Interviewer: The target is a transposase zinc-ribbon domain-containing protein from Bacteroidota, possibly just one domain of it. Its sequence: MKERFLDQNFRLSHFQTDVWIICPCCLKKATTKVDYEGKHAKLTCLHCGYNKETSTGDLHMAADGYFGAELWLQAPFKDEMFWAFNFEHLLYLESYISANLREHKDRSHYTLLEKLPKFYHLAKNREALLKLIEKLKNKN

The starting binder is an antibody Fv: VH: QVQLQESGPGLVKPSQTLSLTCSFSGFSLSKFVIRNGWIRQPSGKGLEWLAHIVNKRFMFYNPSLKSRLTISKDTSKNQVSLKITSVTAADTAVYFCARLTRAQGAFSSWGQGTLVTVSS VL: DIQMTQSTSSLSASVGDRVTITCRASQSISGSVNWYQQKPGKAVKLLIYWSDFDWSGVPSRFSGSGSGTDYTLTISSLQQEDFATYFCQQSYIAELTFGQGTKLEIK

Folding the sequences together gives this model.
């Protein structure tokens, strides 16, 4: 791989408002969304028709949090858990992990990449993580 | 590491309710929701999934055993329980509790199992 | 529901052999298959999850493969401690089902 990763300095909160989850009723993919201005969150499953809405109140969290839902994009990796909120987030992590060159030496920001667990950064894990990501990308 | 241990009555009479408890412990300060389930194995036979529970809210049951099963979770006691009503000799088996991975539905940690015999 | 069939109920093999255990689903399950090892008097162990990922601490001689309806567990060089019963299990739908098991015995 010869691609240079151009870090866009995204924070985790960039990805948190549209989150893919495991439907609690049928276990297929469902979505959660949050509108912070409107103070409401919505869970929608198009496979079985389960849906739920709730007020966010004063809580500011990722869309899945308002429903206690489990993420669709997750899998164990050794003694850790790999996860992403949605497809855009998954692709962002893939781009970082696959790149030969990473711009992280002079950073002191609160970006998503700087807060990742160590195992995401280890070169020895790259091939296995990319295999795991490829399977998640092809998950129904 | 999460460890699981089944506790059950050993012997149950036909038509009674079989009650099982799984106690779990470990120093895993879980960073994710733990799913818990029950599997049984009659002597000399294969494994049969019975039920699993997610967040005390959502329960999934083996359809062939339909309304005879109730699974519940008490997080304050670190326990998961299973009840099987109206038991018959066909319910004689070793009963296992296990932890389920979230997205892959794999039984990642199993108890040692407890034998339950249904006999007059 | 989805039936999982392990057509071979027992296999005989010698230490050092390459062993393949097969599992067939009644419909396509998109790699949603897990493999377990059961020995008498011991807890059941997860070996392979999601078709071809090794669970933590599982020896590298165990591998999984397959797609669609047909899945395999392979032991590349059989060891004395590998004589056990092996089960596949699908998780494609909410109703979880196991294969009947394949007992691996000393030849």
């Amino acid at each position: 791989m010869k691609e240079r990763f151009l870090d866009q300095n995204f924070r985790l909160s960039h990805f948190q408002t549209d989150v893919w989850i495991i439907c609690p009723c049928c276990l297929k993919k469902a979505t959660t969304k949050v509108d912070y201005e409107g103070k409401h969150a919505k869970l929608t499953c198009l496979h079985c028709g389960y849906n739920k809405e709730t007020s966010t109140g004063d809580l500011h969290m990722a869309a899945d949090g308002y429903f206690g839902a489990e993420l669709w994009l997750q899998a164990p990796f050794k003694d850790e858990m790999f996860w992403a909120f949605n497809f855009e987030h998954l692709l962002y992590l893939e781009s970082y992990i696959s790149a030969n060159l990473r711009e992280h030496k002079d950073r002191s920001h609160y970006t998503l990449l700087e807060k990742l667990p160590k195992f995401y950064h280890l070169a020895k894990n790259r091939e296995a993580l990319l295999k795991l990501i490829e399977k998640l990308k092809n998950k129904n | 590491q999460v460890q699981l241990q089944e506790s059950g009555p050993g012997l149950v009479k036909p038509s009674q309710t079989l009650s099982l408890t799984c106690s779990f412990s470990g120093f895993s300060l879980s960073k994710f929701v733990i799913r818990n389930g029950w599997i049984r194995q009659p002597s000399g036979k294969g494994l049969e999934w019975l039920a699993h529970i997610v967040n005390k809210r959502f329960m999934f049951y083996n359809p062939s055993l339909k309304s005879r099963l109730t699974i519940s979770k008490d997080t304050s006691k670190n326990q998961v329980s299973l009840k099987i009503t109206s038991v018959t000799a066909a319910d004689t088996a070793v009963y296992f509790c296990a932890r389920l991975t979230r997205a892959q539905g794999a039984f990642s940690s199993w108890g040692q199992g407890t034998l339950v015999t249904v006999s007059s | 529901d989805i039936q999982m069939t392990q057509s071979t109920s027992s296999l005989s093999a010698s230490v050092g052999d390459r062993v393949t255990i097969t599992c067939r689903a009644s419909q396509s399950i998109s790699g949603s298959v897990n493999w377990y090892q059961q020995k008498p008097g011991k807890a059941v162990k997860l070996l392979i999850y999601w078709s071809d990922f090794d669970w933590s601490g599982v020896p590298s001689r165990f591998s999984g493969s397959g797609s669609g309806t047909d899945y395999t567990l392979t032991i590349s060089s059989l060891q004395q401690e590998d004589f056990a019963t092996y089960f596949c299990q699908q998780s494609y739908i909410a109703e979880l089902t196991f294969g009947q098991g394949t007992k691996l015995e000393i030849k």

Which site are we looking at?

Designer: A surface of strands, loops and helices, including target residues 22 to 27, 67 to 83 and 131 to 140. Numbering is sequential along each chain; binder residues are marked VH or VL, and all others are the target's. Every structure and outcome here is a computed prediction, not a laboratory measurement. The starting binder has no reliable placement on the target.

Interviewer: Say we engineer in VH T101I. Gain, loss, or no real change?

Designer: A predicted gain, making this candidate the running best. The binder now settles into a pose, with this CDR-H3 isoleucine against P76. A larger, nonpolar side chain plausibly suits the proline ring better than threonine does.

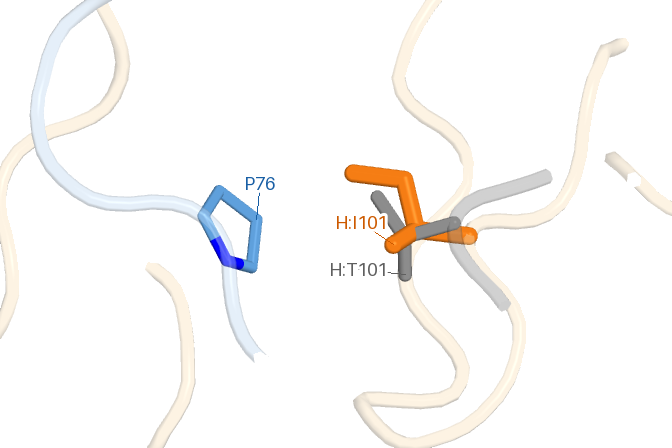
VH T101I beside P76, with the old side chain gray, the new one orange and target residues blue. These views use one predicted model apiece and draw its polar contacts as dashes; only those that persist from model to model count as bonds in the text.

Interviewer: Where does VL W55Y stand relative to the running best?

Designer: Behind it, as modelled. The CDR-L2 tryptophan also rests on P76, and with tyrosine the placement becomes uncertain. The broader indole may cover the proline better.

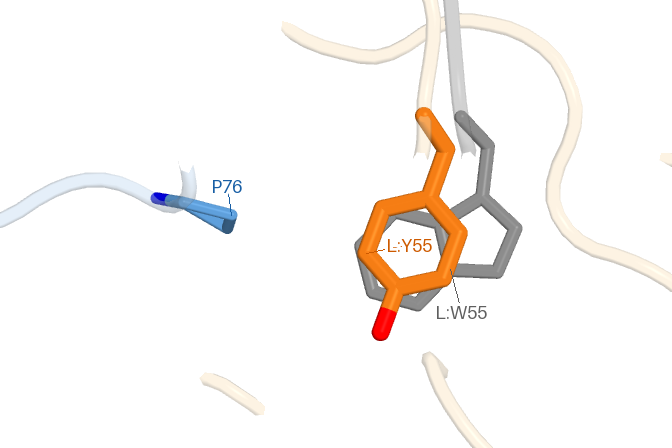
VL W55Y with target P76.

Interviewer: Describe the consequence of VH F60I.

Designer: A predicted decline. Phenylalanine in CDR-H2 lies against L27, whereas isoleucine yields no convincing pose. Both are hydrophobic, so shape may matter, with a flat ring fitting better than a branched chain.

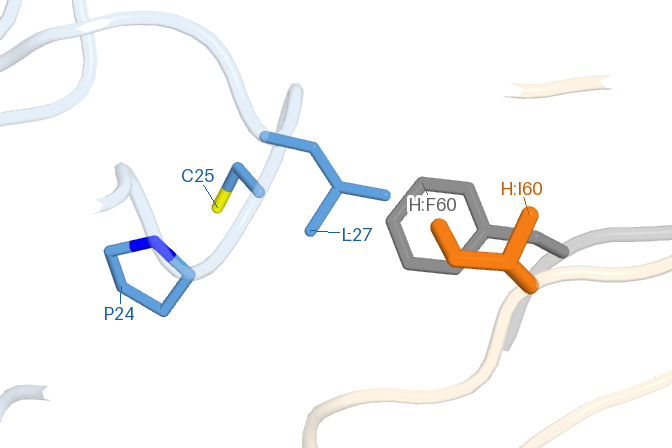
VH F60I with target P24, C25 and L27.

Interviewer: Suppose we make VL Y49L. Gain, loss, or neither?

Designer: A computed loss. This framework tyrosine touches P76 and hydrogen-bonds to its backbone. Leucine has neither ring nor hydroxyl, which may be why the binder no longer docks reliably.

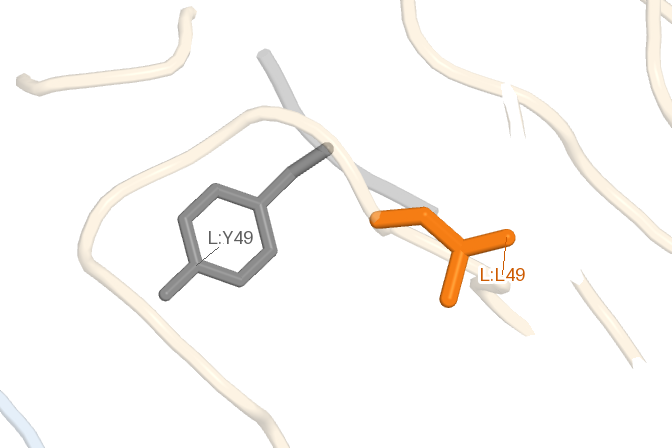
VL Y49L, with the old binder overlaid on the new pose and no target residue close enough to draw.

Interviewer: Where does VH Q104F stand?

Designer: Behind, by prediction. The CDR-H3 glutamine hydrogen-bonds to the Q74 backbone and lies along A75 and P76. Phenylalanine leaves the pose unresolved, perhaps because it adds bulk and cannot make that bond.

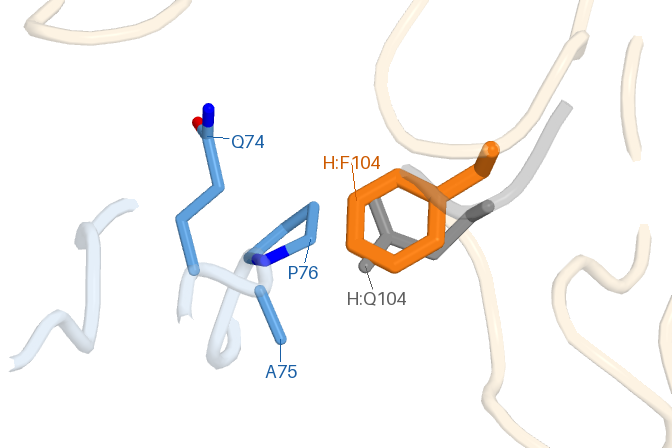
VH Q104F with target Q74, A75 and P76.

Interviewer: And the consequence of VH F60H?

Designer: A predicted improvement, and it carries forward. Histidine keeps phenylalanine's contact with L27, reaches C25 and hydrogen-bonds to the P24 backbone. This spot seems to suit a flat ring with a polar edge.

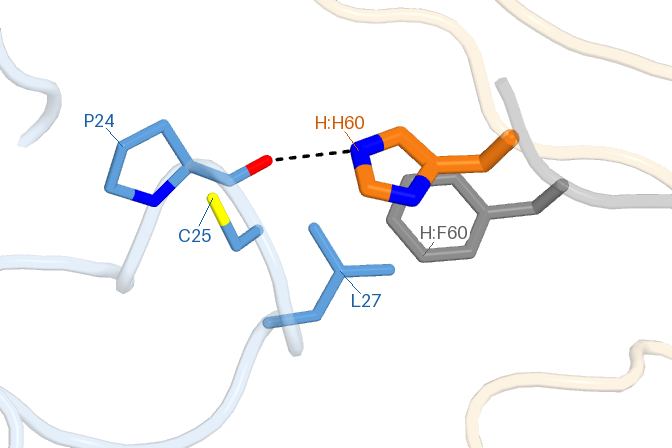
VH F60H with target P24, C25 and L27.

Interviewer: Say we introduce VL Y49I. Gain, loss, or no real change?

Designer: A large predicted loss. Tyrosine's packing and hydrogen bond at P76 give way to an uncertain pose. As with leucine, hydrophobicity alone appears insufficient.

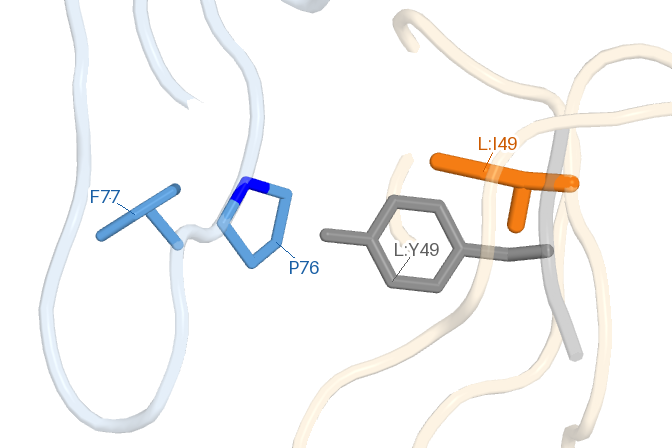
VL Y49I with target P76 and F77.

Interviewer: How does VH R35Y compare with the running best?

Designer: It falls behind in the predictions. Arginine in CDR-H1 forms a salt bridge with E70. Tyrosine still touches that glutamate and hydrogen-bonds to it, but a neutral partner probably cannot replace the charge pairing.

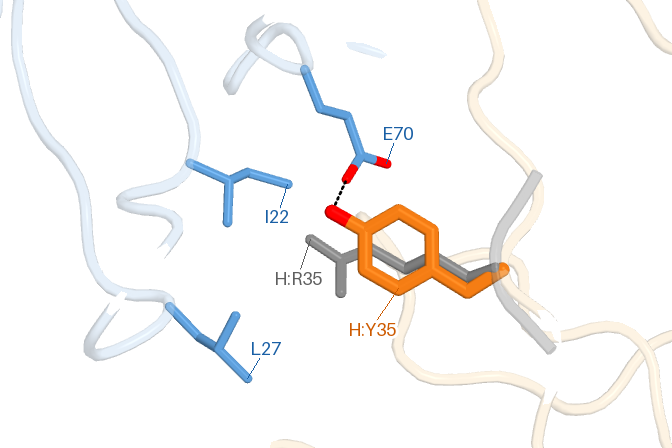
VH R35Y with target I22, L27 and E70.

Interviewer: Sum up VH V54D with VL F53I.

Designer: A modelled improvement, and both stay. VH 54, in CDR-H2, has no consistent contact before or after. In CDR-L2, phenylalanine touches K131, L132 and K135, while isoleucine touches only K135. Elsewhere, VH F32 gains L71, VL W50 gains L132 and VH H60 bonds to the C25 backbone, while VH R102 loses I22 and VH Q104 loses P76. The interface may be resettling, but neither substitution can be credited alone.

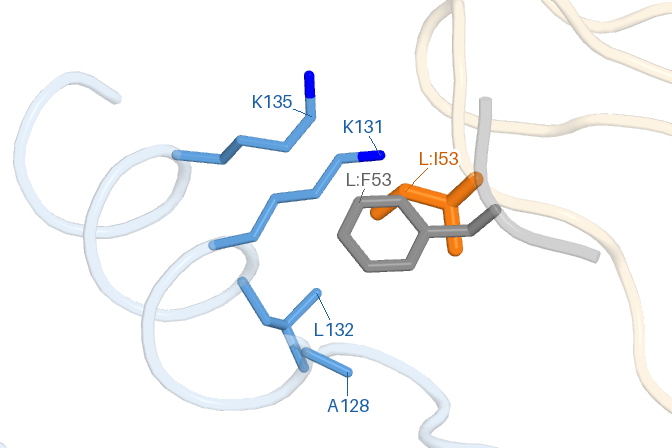
VL F53I with target A128, K131, L132 and K135.

Interviewer: Suppose we combine VH A103P and VL Y49R. Gain, loss, or neither?

Designer: A large computed loss, with no dependable pose. The CDR-H3 alanine touches Q74, and its backbone hydrogen-bonds to K139. Proline could distort that loop, and arginine could disrupt tyrosine's fit at P76; either or both may be responsible.

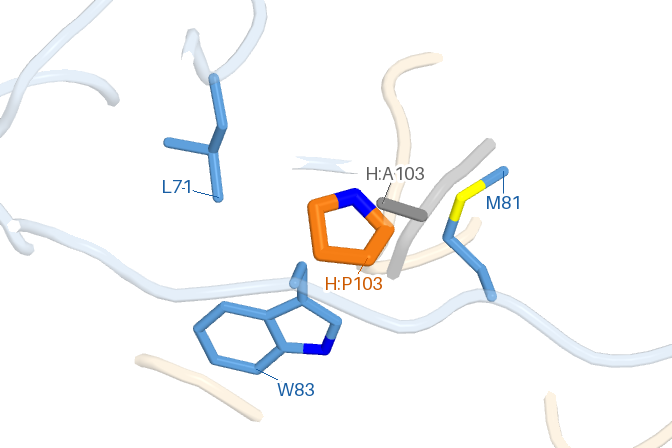
VH A103P with target L71, M81 and W83, the old binder overlaid on the new pose.

Interviewer: Where does a candidate with VH K56Q, VH R102L and VL S30N stand?

Designer: Ahead, as predicted, and all three carry forward. In CDR-H2, lysine only grazes F67 and G68, whereas glutamine hydrogen-bonds to their backbones. In CDR-H3, leucine keeps arginine's L27 contact and adds I22 and E70. In CDR-L1, asparagine bonds to the N138 backbone, where serine has no lasting contact. Amides suit exposed backbone and leucine suits a nonpolar patch, so each could contribute.

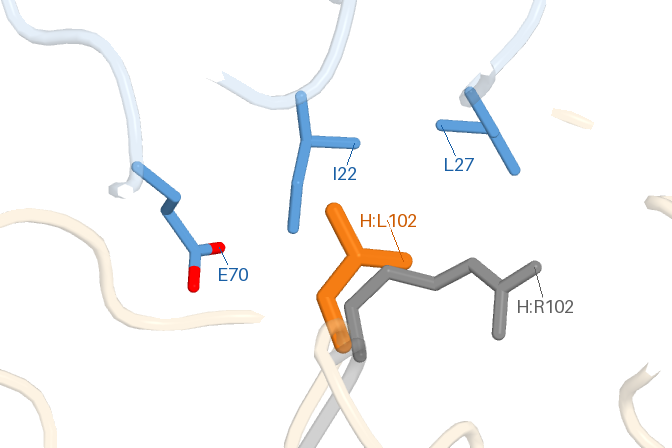
VH R102L with target I22, L27 and E70.

Interviewer: Describe the effect of VH V33L with VL Y49R.

Designer: A steep predicted decline. The CDR-H1 valine sits against E70 and the tyrosine holds P76, but this candidate cannot be placed reliably. Earlier results make the missing tyrosine the likelier cause, without clearing the leucine.

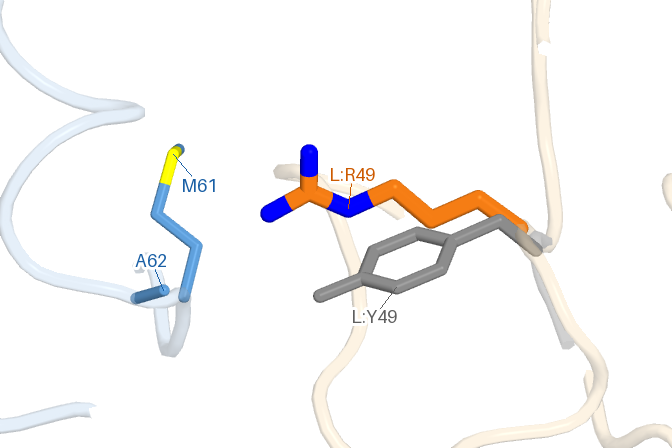
VL Y49R with target M61 and A62, the old binder overlaid on the new pose.

Interviewer: Say we make VH Q104L, VL Y49I and VL W50I. Gain, loss, or no real change?

Designer: A large modelled loss. VH L104 and VL I49 still touch P76, but the hydrogen bonds to the Q74 and P76 backbones disappear. The CDR-L2 tryptophan spans A75, K135, L136 and K139, while isoleucine retains only the packing and backbone bond with K135. VL S56 also loses K78. Aliphatic replacements seem to sacrifice both polar anchoring and coverage.

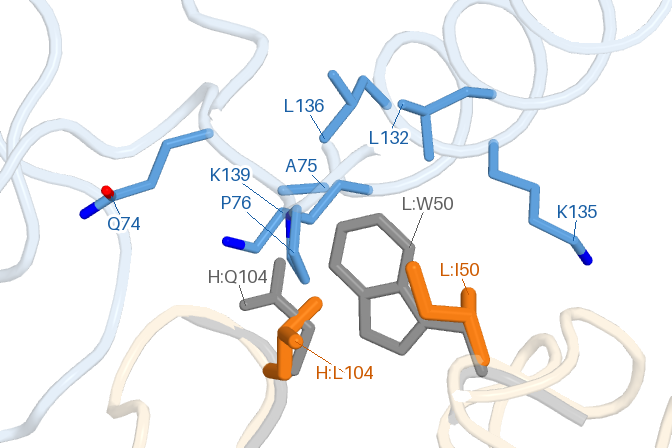
VL W50I and VH Q104L with target Q74, A75, P76, L132, K135, L136 and K139.

Interviewer: Where does VH V33Y with VL Y92R stand?

Designer: About level in the predictions, so the running best stays. Tyrosine at VH 33 touches E70 as valine does, and arginine in CDR-L3 preserves the hydrogen bond to N140. Those retained contacts may explain the tie.

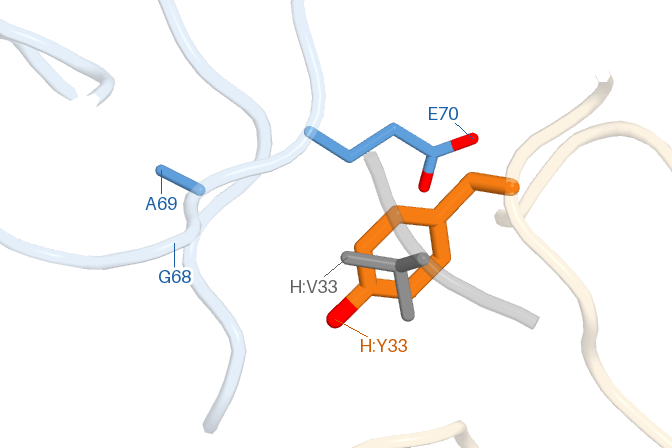
VH V33Y with target G68, A69 and E70.

Interviewer: What is the consequence of VH M59T with VL S91G?

Designer: A computed improvement, and both are kept. Neither position, in CDR-H2 and CDR-L3 respectively, steadily touches the target before or after, and VL W50 loses its contact with K139. The contacts don't explain this result.

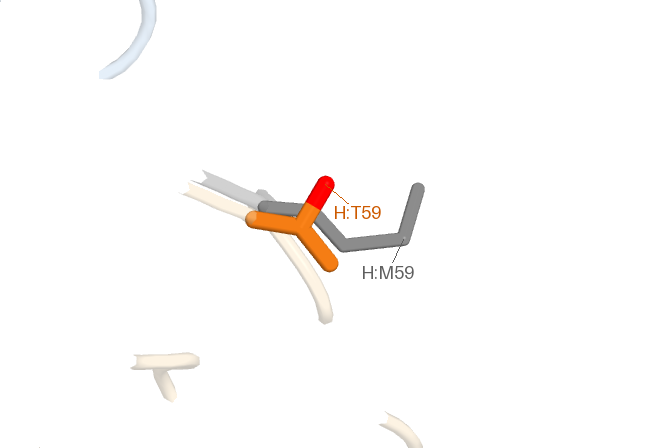
VH M59T, with no target residue close enough to draw.

Interviewer: Suppose we add VH A103V and VL Y49F. Gain, loss, or neither?

Designer: A predicted loss. Valine touches Q74 and K139 but lacks alanine's backbone bond to K139. Phenylalanine stays against P76 but has no hydroxyl for its backbone, and VL S51 loses its hydrogen bond to K135. The missing bonds probably matter, though the two substitutions' effects cannot be separated.

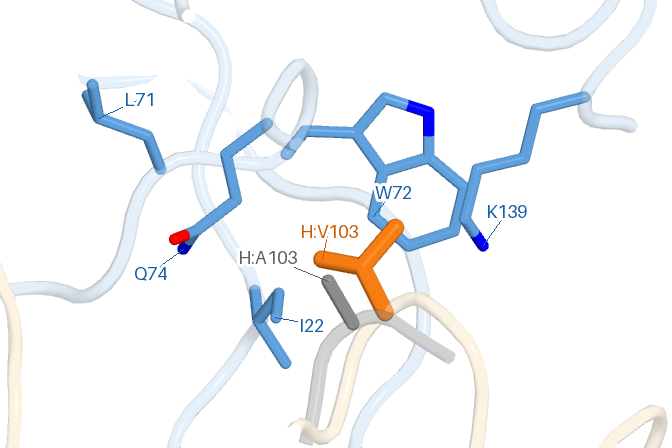
VH A103V with target I22, L71, W72, Q74 and K139.

Interviewer: Where does the combination of VH K31R, VH V33L and VH Q104G stand?

Designer: Far behind, as modelled, and the pose shifts. In CDR-H1, lysine only brushes W83, whereas arginine forms a salt bridge with D64, touches L71 and F85, and bonds backbone to backbone with L71. Leucine keeps E70, adding I22 and a backbone bond to Q74. Glycine, however, gives up glutamine's hold on Q74 and A75. Despite new packing elsewhere, VH R35 loses its E70 salt bridge, and VH Q56 and VH H60 lose their bonds to G68 and P24. The new contacts apparently don't repay those losses.

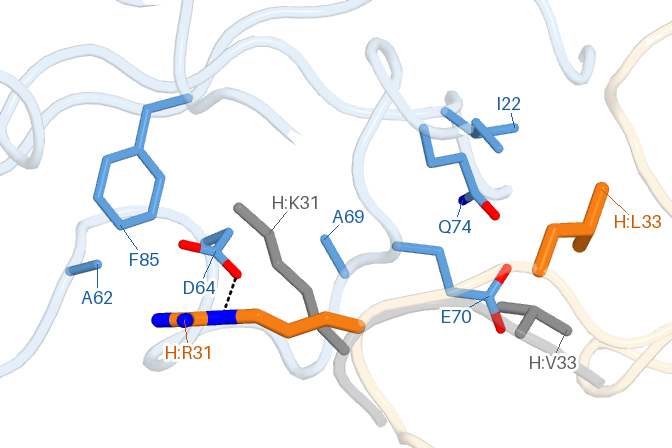
VH K31R and VH V33L with target residues including I22, D64, E70, Q74 and F85, the old binder overlaid on the new pose.

Interviewer: Which design is best overall?

Designer: The one carrying VH V54D, K56Q, M59T, F60H, T101I and R102L, with VL S30N, F53I and S91G. It is predicted to be far better than the start, with a confidently modelled interface. Its sequence: VH: QVQLQESGPGLVKPSQTLSLTCSFSGFSLSKFVIRNGWIRQPSGKGLEWLAHIDNQRFTHYNPSLKSRLTISKDTSKNQVSLKITSVTAADTAVYFCARLILAQGAFSSWGQGTLVTVSS VL: DIQMTQSTSSLSASVGDRVTITCRASQSINGSVNWYQQKPGKAVKLLIYWSDIDWSGVPSRFSGSGSGTDYTLTISSLQQEDFATYFCQQGYIAELTFGQGTKLEIK

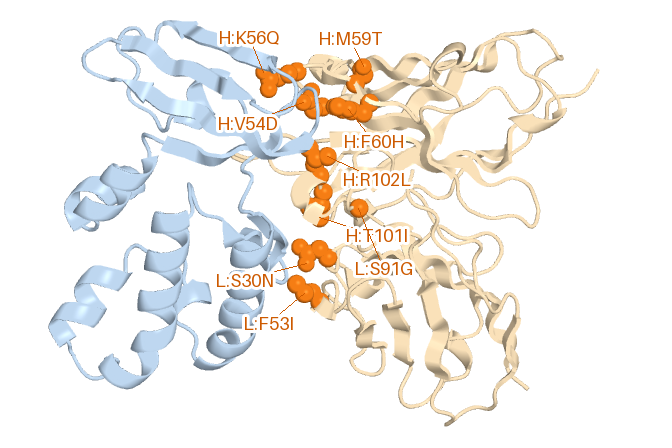
The final complex, with the target pale blue, the binder pale orange and side chains that differ from the start as orange spheres.

Interviewer: So what does this target want from a binder?

Designer: The predictions favor enclosing P76 with nonpolar VH I101, broad aromatic VL W55, and VL Y49, which offers both a ring and a hydrogen bond. They favor a positive charge at VH 35 facing E70, and polar groups that reach the target's backbone: VH H60 at P24 and VH Q104 at Q74.

On evidence from combined substitutions only, they also favor amides at VH 56 and VL 30, leucine at VH 102 against I22 and L27, a small alanine at VH 103, and tryptophan at VL 50 along the helix. There, VL D52 pairs with K131 and K135, though no candidate varies it. VH D54 ends up near the like-charged E70, so it isn't necessarily a feature to copy.

They disfavor aliphatic replacements for the rings at VL 49 and VH 60, and trading established hydrogen bonds or the E70 salt bridge for extra bulk or contacts elsewhere.